# Walking a binder across a helix-turn-helix regulator, mutant by mutant

The target is a helix-turn-helix transcriptional regulator from Hamadaea.

Target sequence: MAHDDCYGFVSDCRIRAVTELLSHTWDPVVLIALRPGPQRRSTLITAIGDISDKALTESLRRLTDRGLVTRTSESTARNVEYRLTPVGASLVQGPLATIGQWAMDHGDELLEPAAA

Starting binder, our first reference: SSSSLSKSELAAAFAEIFAEAFKEFLKEEFEEEAEENGSDDTEAIEKELEKQVEEFKKNVRKNIKIWLKAFEILFEEDGDADRFRRRLRRLRS

The two are predicted to dock like this:
Amino acid sequence: MAHDDCYGFVSDCRIRAVTELLSHTWDPVVLIALRPGPQRRSTLITAIGDISDKALTESLRRLTDRGLVTRTSESTARNVEYRLTPVGASLVQGPLATIGQWAMDHGDELLEPAAA
Amino acid sequence: SSSSLSKSELAAAFAEIFAEAFKEFLKEEFEEEAEENGSDDTEAIEKELEKQVEEFKKNVRKNIKIWLKAFEILFEEDGDADRFRRRLRRLRS
């Protein structure tokens, strides 16, 4: 069985798993980085930029274990790619995309650097 | 010298706004899950929602700079690259 027993009336395992996902620094980032389609590990590291190998490995393992990401093995370990599952894609296309669009529309107003 | 909000202050402000948008999403999800499971205890739903929102806010404050970088990746992939590059140039100049 997974980590905790789910409560039966208000917290579904799926809802709690989504909220716990958002408690990890890199998990939302990795999900968003996979939005364009399947990506190799090296491409994810380059695209994200500030993530360590260890953090990416741990993030991919958690996301795969929770069914949000799947690992597609073509023929060799060099061809391993990660992609969103349908549930993972719905998280990215739904709440994360909505919040991301808001951030891009208003981010200059909130994140503009102080005048030099 | 700072003539506007510091980056830390901006991150905190964004965390509150982001949490409010996320709260609306979670509220609908919790209410639908409760109805599907045969539970309609509004008070219990609200208490669990508040707990999740508070935990979310703490994580947003800690991670917002990293998460906003991820949003750059998201918008570049959506084909809004010209609008996004224009905003980036303003931040860099």

Every structure and every binding outcome here was computed by a structure prediction model; none was measured in an assay.

## 1. F18L, A21G, F25W, E77Q

F18L, A21G, F25W and E77Q, applied together to this binder, were predicted to yield a much tighter binder of the target. All four mutations were kept, and this mutant became the reference. On the binder's first helix, F25 had packed on the target's P95, while W25 reached I15, V18, P95 and T98. L18 stayed against I99, and G21 made only slight contact. On the third helix, E77 had packed on P36; Q77 also hydrogen-bonded to R35 and to the backbone of I32. The larger aromatic surface of W25 may have helped, but the pose shifted too, and no single mutation can take the credit.

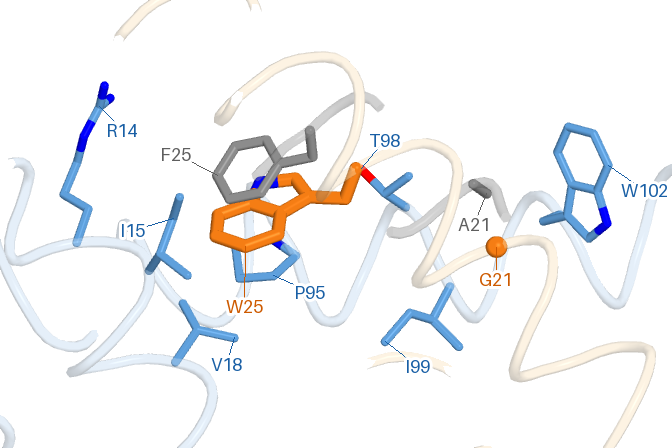
The F25W and A21G mutations, with old side chains in gray, new ones in orange and target residues, including I15, V18, P95 and T98, in blue. These views use one predicted model apiece and draw its polar contacts as dashes; the description keeps to bonds found in a majority of the models.

## 2. L18A, E33L

Let's talk about L18A and E33L. Together they were expected to hurt binding to the target, so neither was kept. Both sit on the binder's first helix. L18 had packed on the target's I99, which A18 could only graze. E33 had hydrogen-bonded to S11 and to the backbone of S11 and D12, even with its negative charge close to that of D12. L33 simply packed on S11. Plausibly, the smaller alanine and the nonpolar leucine each gave something up, but the pair doesn't tell us which loss mattered more.

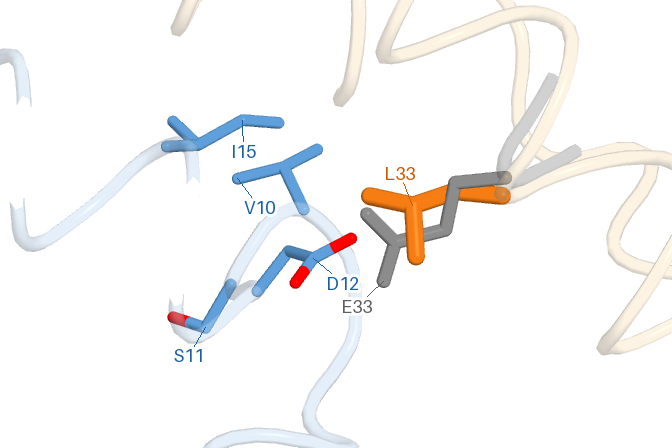
The E33L mutation beside target residues V10, S11, D12 and I15.

## 3. A70K, L74A

Our model estimated that A70K with L74A diminished binding, and the reference stood. Both are on the binder's third helix. A70 had packed on the target's V29. K70 touched W26 and V29, hydrogen-bonded to the backbone of I48 and G49, and formed a salt bridge with D50. L74 had packed on I32 and R35, whereas A74 barely met I32. The new polar contacts did not make up the difference, perhaps because alanine left too little hydrophobic surface at position 74. The pose also shifted, so this is tentative.

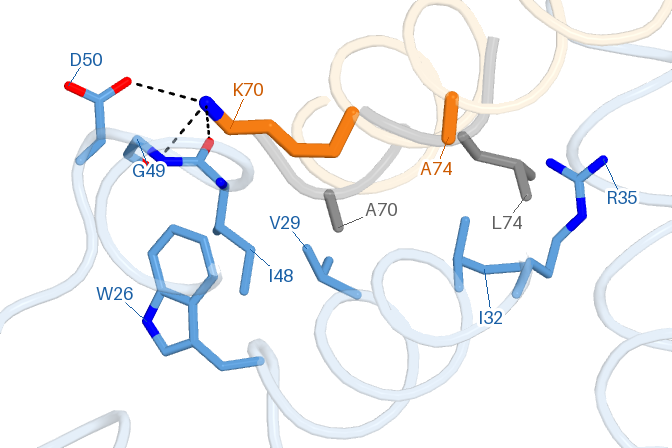
The A70K and L74A mutations, with target residues including V29, I32, R35 and D50.

## 4. A13D, E16Q, L18M, E29R

As a variant of the reference, the A13D, E16Q, L18M and E29R mutant was predicted to be a much weaker binder of the target. It was dropped. All four positions lie on the first helix. E29 had packed on the target's I15 and formed a salt bridge with R14; R29 was left with a light touch on S90. M18 still packed on I99, D13 lost a faint contact with L111, and position 16 touched nothing before or after. A likely factor is charge, since arginine can't pair with the positive R14, though the whole pose moved.

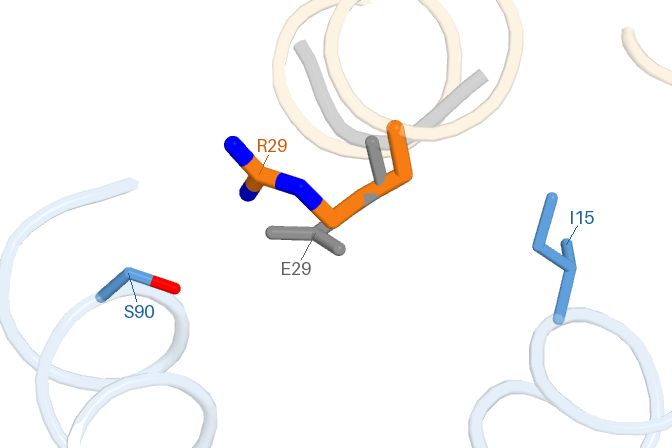
The E29R mutation, with the old binder laid onto the new pose and target residues I15 and S90 drawn.

## 5. L49V, L74Y

L49V and L74Y, applied to this binder, were predicted to yield a tighter binder of the target. Both entered the reference. Position 49, on the second helix, had no steady contact with the target before or after. On the third helix, L74 had packed on the target's I32 and R35. Y74 held both, added A97, and made a hydrogen bond to R35 through its own backbone. Tyrosine's larger aromatic side chain plausibly accounts for the extra packing, although L49V could have contributed indirectly.

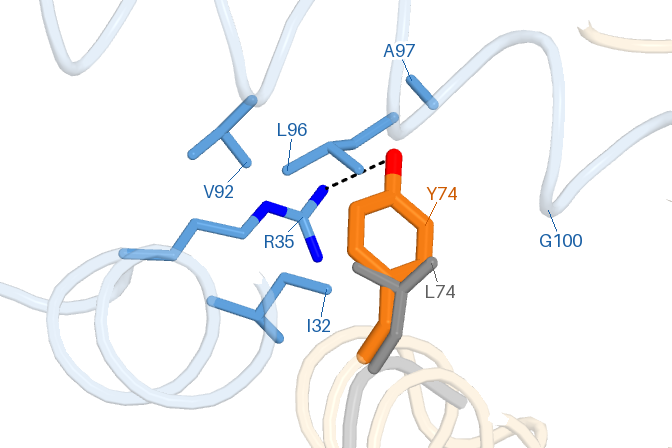
The L74Y mutation among target residues I32, R35, V92, L96, A97 and G100.

## 6. F14Y, F71L, R87L, R92A

Let's talk about F14Y, F71L, R87L and R92A. As a set, they weren't expected to change binding to the target noticeably, and the reference kept its original residues. Y14 packed on the target's L111 where F14 had used L110. F71 had packed on I99 and G100; L71 only brushed G100 and A103. On the fourth helix, R87 gave up a salt bridge with D108 and a hydrogen bond to the backbone of M104, and L87 packed on L111 instead. R92 had no steady contact to lose. The contacts alone don't explain why so much change came out even.

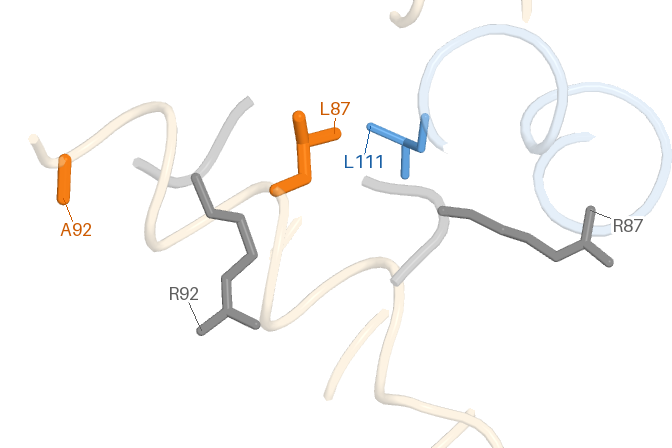
The R87L and R92A mutations, with the old binder laid onto the new pose and target residue L111 drawn.

## 7. I17L, E24V, I66A, D80E

Our model estimated that I17L, E24V, I66A and D80E together boosted binding. All four were carried into the reference. On the first helix, I17 had packed on the target's W102, A103, H106 and L110; L17 traded W102 for G107. E24 had packed on W102, and V24 added T98. On the third helix, A66 kept I66's contacts with T25 and W26, while position 80 grazed M104 either way. Swapping a charged side chain for a hydrophobic one beside W102 may have helped, but the mutations weren't separated.

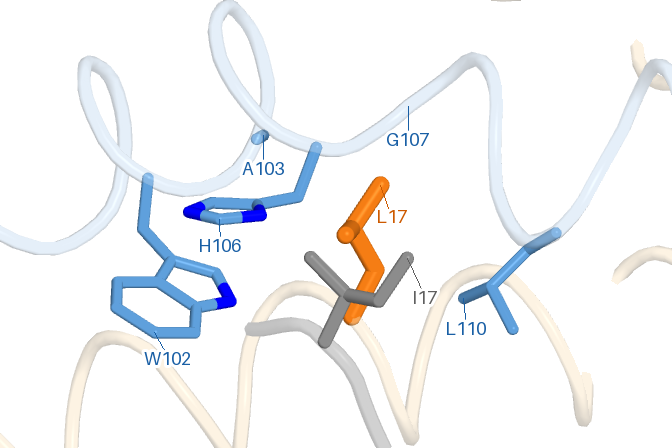
The I17L mutation near target residues W102, A103, H106, G107 and L110.

## 8. F30L, N63A

As a variant of the reference, the F30L and N63A mutant was predicted to be a much weaker binder of the target, so both mutations were discarded. F30, on the first helix, had packed on the target's V10 and I15. L30 had no steady contact. N63, in a loop, had packed on T25 and hydrogen-bonded to it; A63 only brushed L22. The smaller L30 and the nonpolar A63 probably both cost something, and we can't divide the damage between them.

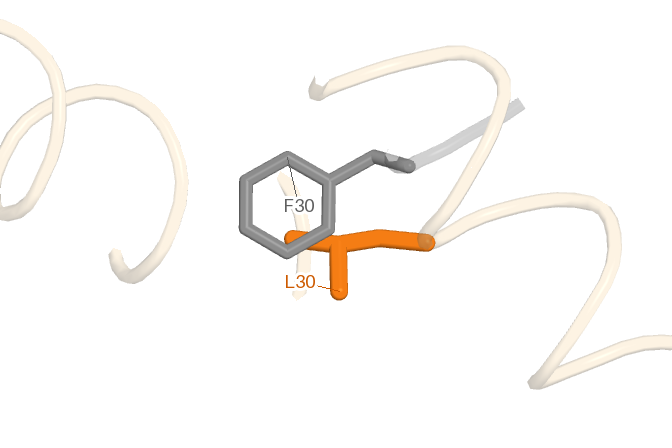
The F30L mutation, with the old binder laid onto the new pose and no target residue close enough to be drawn.

## 9. Y74L, F75W

Y74L and F75W, applied to this binder, were predicted to yield a much looser binder of the target. The reference kept Y74 and F75. These neighbors sit on the third helix. Y74 had packed on the target's I32, R35 and A97, and L74 held only I32. F75 had packed on G100 and M104; W75 kept both, added A103 and hydrogen-bonded to the backbone of G100. Losing the tyrosine's broader surface is one plausible cost, and the added contacts at 75 evidently didn't rescue the prediction.

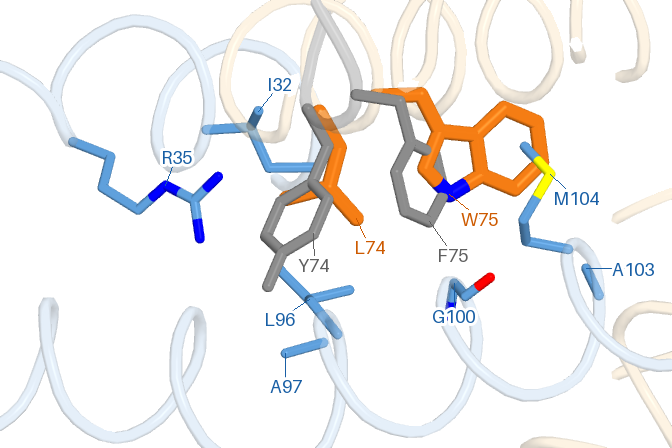
The Y74L and F75W mutations, with target residues including I32, R35, A97, G100 and M104.

## 10. E46L, N59F, R87L, L88I

Let's talk about E46L, N59F, R87L and L88I. Together they were expected to leave binding to the target about the same, and none was adopted. On the second helix, position 46 had no steady contact either way. N59 had hydrogen-bonded to the backbone of the target's L22, while F59 packed on T19, L22 and S23. On the fourth helix, R87 lost its salt bridge with D108, and L87 packed on A103 and G107. I88 lost L88's contact with L111. Hydrophobic packing may have offset the lost polar contacts.

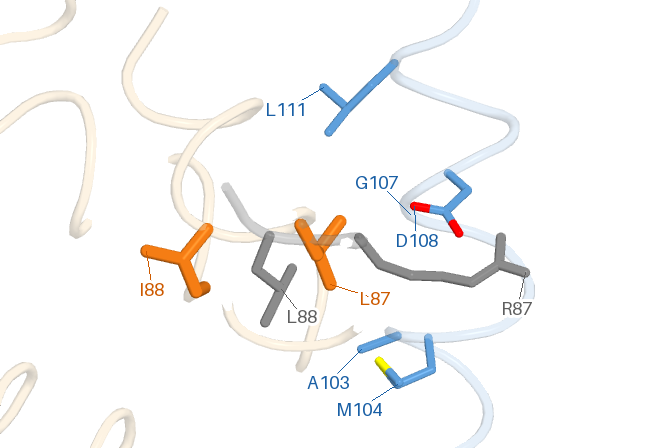
The R87L and L88I mutations near target residues A103, M104, G107, D108 and L111.

## 11. L18V, G21W, N59H, Y74W

Our model estimated that L18V, G21W, N59H and Y74W together greatly diminished binding, and the reference was left alone. Locally, that's surprising. V18 still packed on the target's I99, and W21 packed on T98. H59 kept the hydrogen bond to the backbone of L22 and gained packing there. W74 kept Y74's contacts and added V92 and L96. Elsewhere, though, F22 lost I99 and W25 lost P95. Two bulky tryptophans may have crowded the interface, but the contacts don't settle it.

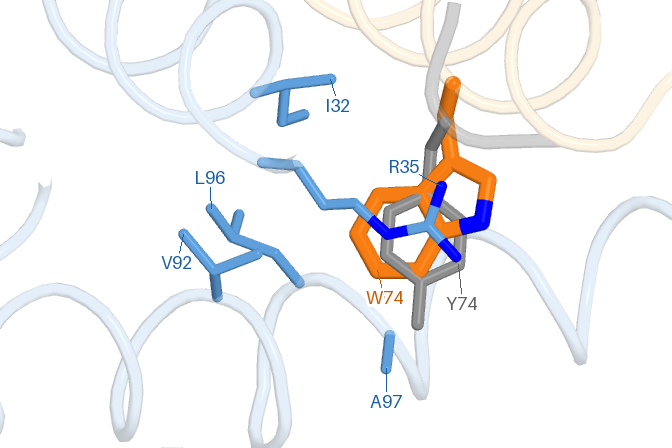
The Y74W mutation among target residues I32, R35, V92, L96 and A97.

## 12. E29D, A70V

As a variant of the reference, the E29D and A70V mutant was predicted to be a weaker binder of the target. Neither mutation was kept. On the first helix, D29 held the salt bridge with the target's R14 but lost E29's packing on I15, as might be expected of a shorter side chain. On the third helix, A70 had packed on V29, and V70 added P28 and I32. Since position 70 gained contacts, the local picture only partly explains the result.

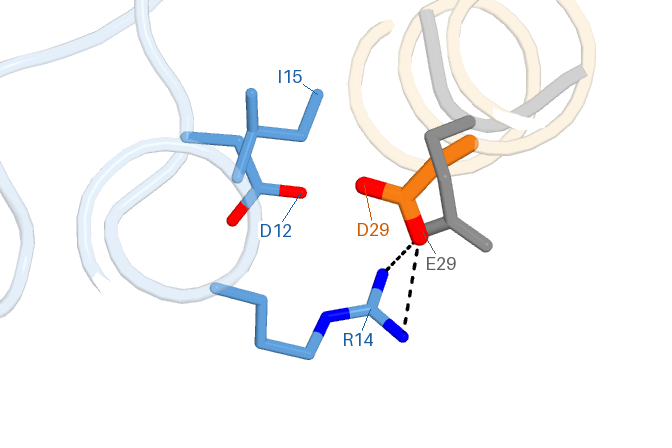
The E29D mutation with target residues D12, R14 and I15.

## 13. E29A, E32R, D78E, R83E

E29A, E32R, D78E and R83E, applied to this binder, were predicted to yield a binder of the target roughly equivalent to the reference, which didn't change. On the first helix, E29 and E32 had both formed salt bridges with the target's R14. A29 kept only the packing on I15, and R32 had no steady contact. On the third helix, E78 preserved D78's salt bridge with R35. On the fourth, E83 still packed on M104. Apparently this binder could lose its charge pairing with R14 without a clear predicted penalty, at least in this combination.

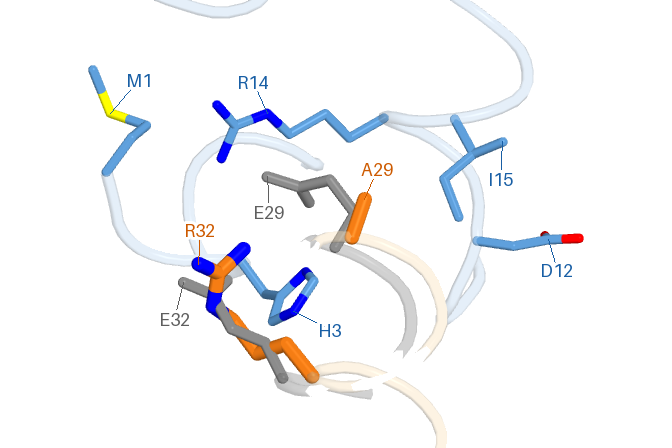
The E29A and E32R mutations, with target residues M1, H3, D12, R14 and I15.

## 14. F22I, F56W, Q77N, E80T

Let's talk about F22I, F56W, Q77N and E80T. The set was expected to hurt binding to the target badly, and it was dropped. On the first helix, F22 had packed on the target's L22 and I99; I22 moved to V18 and P95. On the second, W56 kept L22 but lost I99, while gaining V18 and T19. On the third, Q77's hydrogen bonds to R35 and the backbone of I32 vanished with N77, whose shorter side chain may not have reached. T80 still only grazed M104. The pose shifted, so the blame is shared.

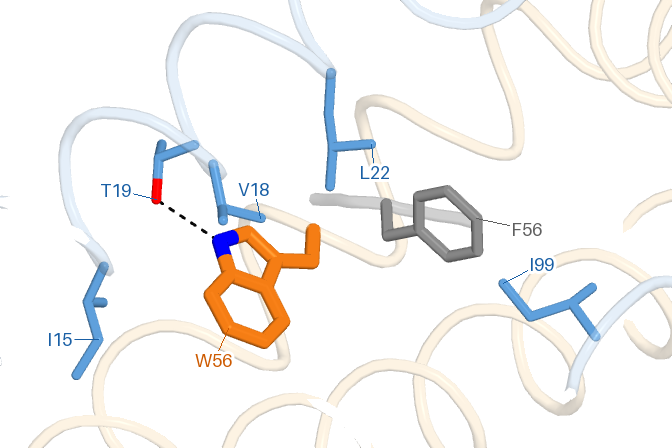
The F56W mutation among target residues I15, V18, T19, L22 and I99.

## 15. E20P, R87L

Our model estimated that E20P and R87L together boosted binding, and both joined the reference. On the first helix, P20 packed on the target's W102, just as E20 had. On the fourth, R87 gave up its salt bridge with D108 and its hydrogen bond to the backbone of M104, while L87 packed on M104 and G107. Removing a charge beside W102 may have suited that aromatic surface, but the contacts don't isolate the cause.

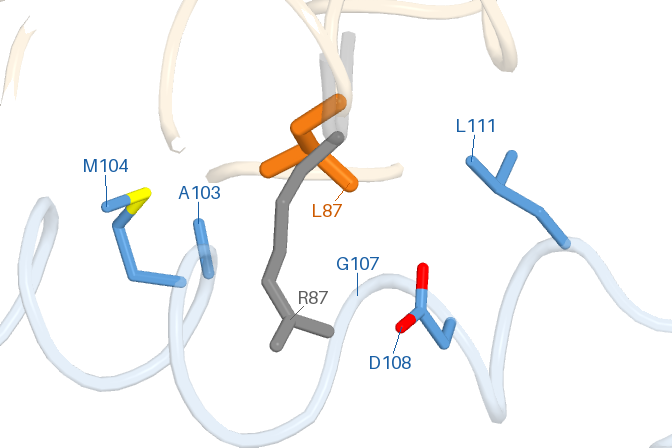
The R87L mutation near target residues A103, M104, G107, D108 and L111.

## 16. E29N, F56W, F75N, E80Y

As a variant of the reference, the E29N, F56W, F75N and E80Y mutant was predicted to be a much weaker binder of the target. The reference remained in place. N29 lost contact with the target's R14 and I15. W56 traded L22 and I99 for T19. F75 had packed on G100, Q101 and M104, and N75 touched none of them. Y80 lost even E80's faint contact with M104. Polar asparagine is a poor substitute for phenylalanine's hydrophobic packing, though a shifted pose and three other mutations cloud the case.

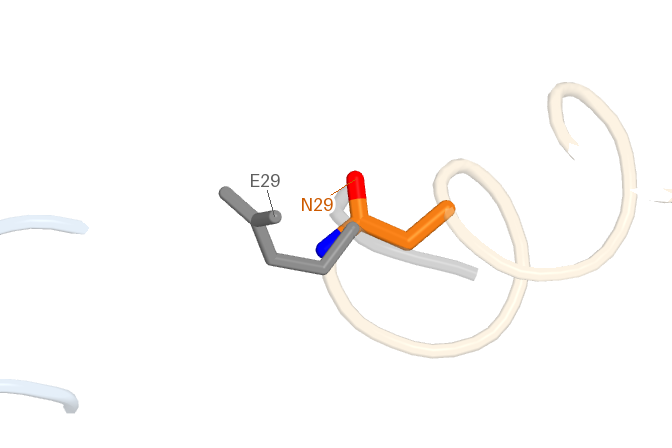
The E29N mutation, with the old binder laid onto the new pose and no target residue close enough to be drawn.

## 17. F56V, F75L

F56V and F75L, applied to this binder, were predicted to yield a much looser binder of the target, and both were rejected. On the second helix, V56 kept F56's contact with the target's L22 but lost I99. On the third, L75 kept M104 but lost G100 and Q101. Both replacements were still hydrophobic, so the smaller, nonaromatic side chains are the likely problem. The pose shifted as well, and the two weren't tested apart.

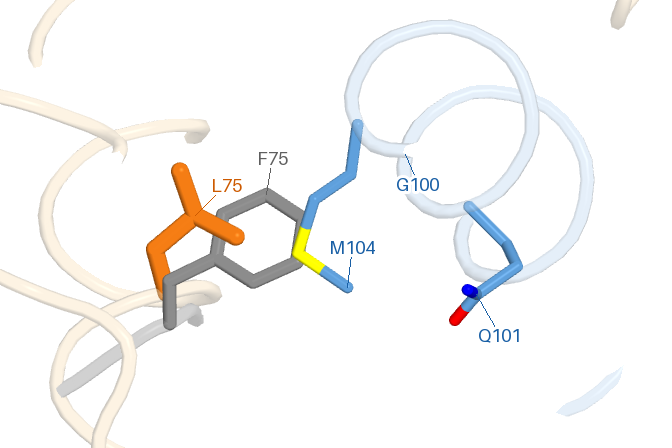
The F75L mutation beside target residues G100, Q101 and M104.

## 18. L17Q, F71H

Let's talk about L17Q and F71H. Together they were expected to hurt binding to the target severely, and the reference kept L17 and F71. L17 had packed on the target's A103, and F71 on L96, I99 and G100. For the mutant, the model couldn't settle on a reliable arrangement of the two proteins, so there are no new contacts to interpret. Putting two polar side chains on hydrophobic positions is a plausible reason.

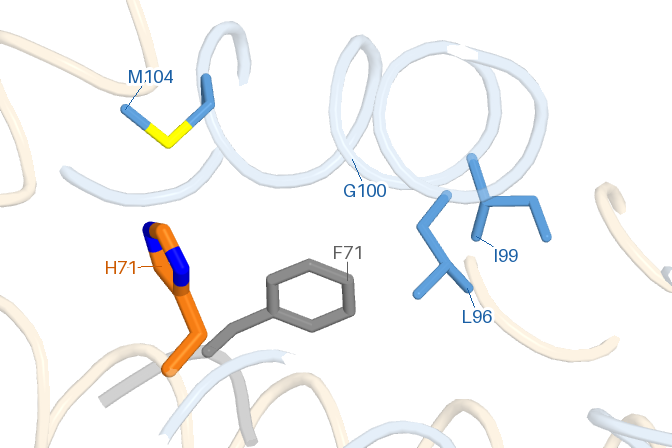
The F71H mutation with target residues L96, I99, G100 and M104.

## 19. E16S, N63D, D78Q, F84Y

Our model estimated that E16S, N63D, D78Q and F84Y together left binding about the same, so none was carried forward. Position 16 had no steady contact in either version. D63 kept N63's packing on the target's T25 and its hydrogen bond there. Q78 replaced D78's salt bridge with R35 by a hydrogen bond, and Y84 still packed on M104. These were conservative swaps that largely kept their local contacts, which fits the even result.

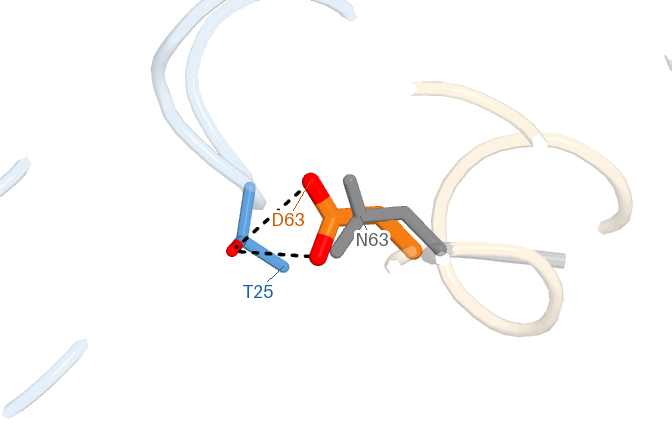
The N63D mutation beside target residue T25.

## The best design

The overall best was mutant 15, predicted to bind far more tightly than the starting design.

Final binder sequence: SSSSLSKSELAAAFAELLAPGFKVWLKEEFEEEAEENGSDDTEAIEKEVEKQVEEFKKNVRKNIKAWLKAFEIYFEQDGEADRFRRLLRRLRS

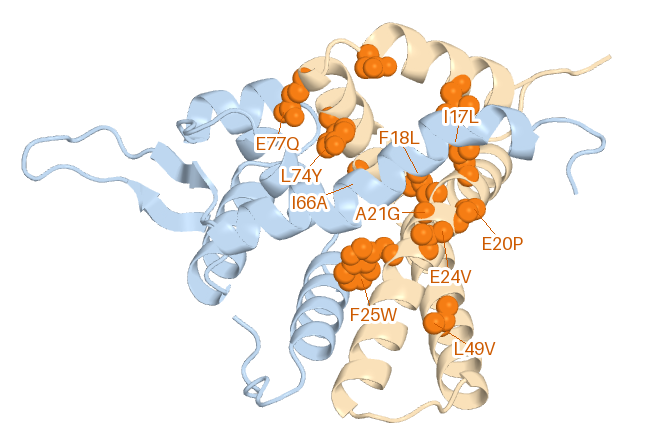
The whole final complex, with the target in pale blue, the binder in pale orange and the side chains that differ from the start as orange spheres.

## What this target wants from a binder

The predictions favor a broad hydrophobic interface. On the binder's first helix, keep L17 near A103, L18 on I99, W25 across I15, V18, P95 and T98, and F30 on I15. Alanine, methionine and valine at 18 all appeared in weaker mutants, though never alone.

On the second and third helices, keep phenylalanine at 56, against L22 and I99, and at 75, against G100, Q101 and M104. Every replacement tried at either position came with a large predicted loss, always in company. Tyrosine looks best at 74, against I32, R35 and A97; alanine, leucine and tryptophan there all sat in weaker mutants. Position 71 tolerated leucine in one combination, but histidine came with the loss of a reliable pose.

Polar side chains belong at the edges. Q77 suits R35 and the backbone of I32, and N63 or D63 can serve T25. At 78, aspartate, glutamate and glutamine all seemed acceptable near R35. The salt bridges to R14 and D108 look less essential: mutants lacking E29's or R87's charge could hold level, although arginine, asparagine and aspartate at 29 all appeared in weaker ones.

What to avoid, as far as these predictions go, is trimming the aromatic positions, placing polar groups on the hydrophobic face, or assuming that a bigger side chain with more contacts will bind better.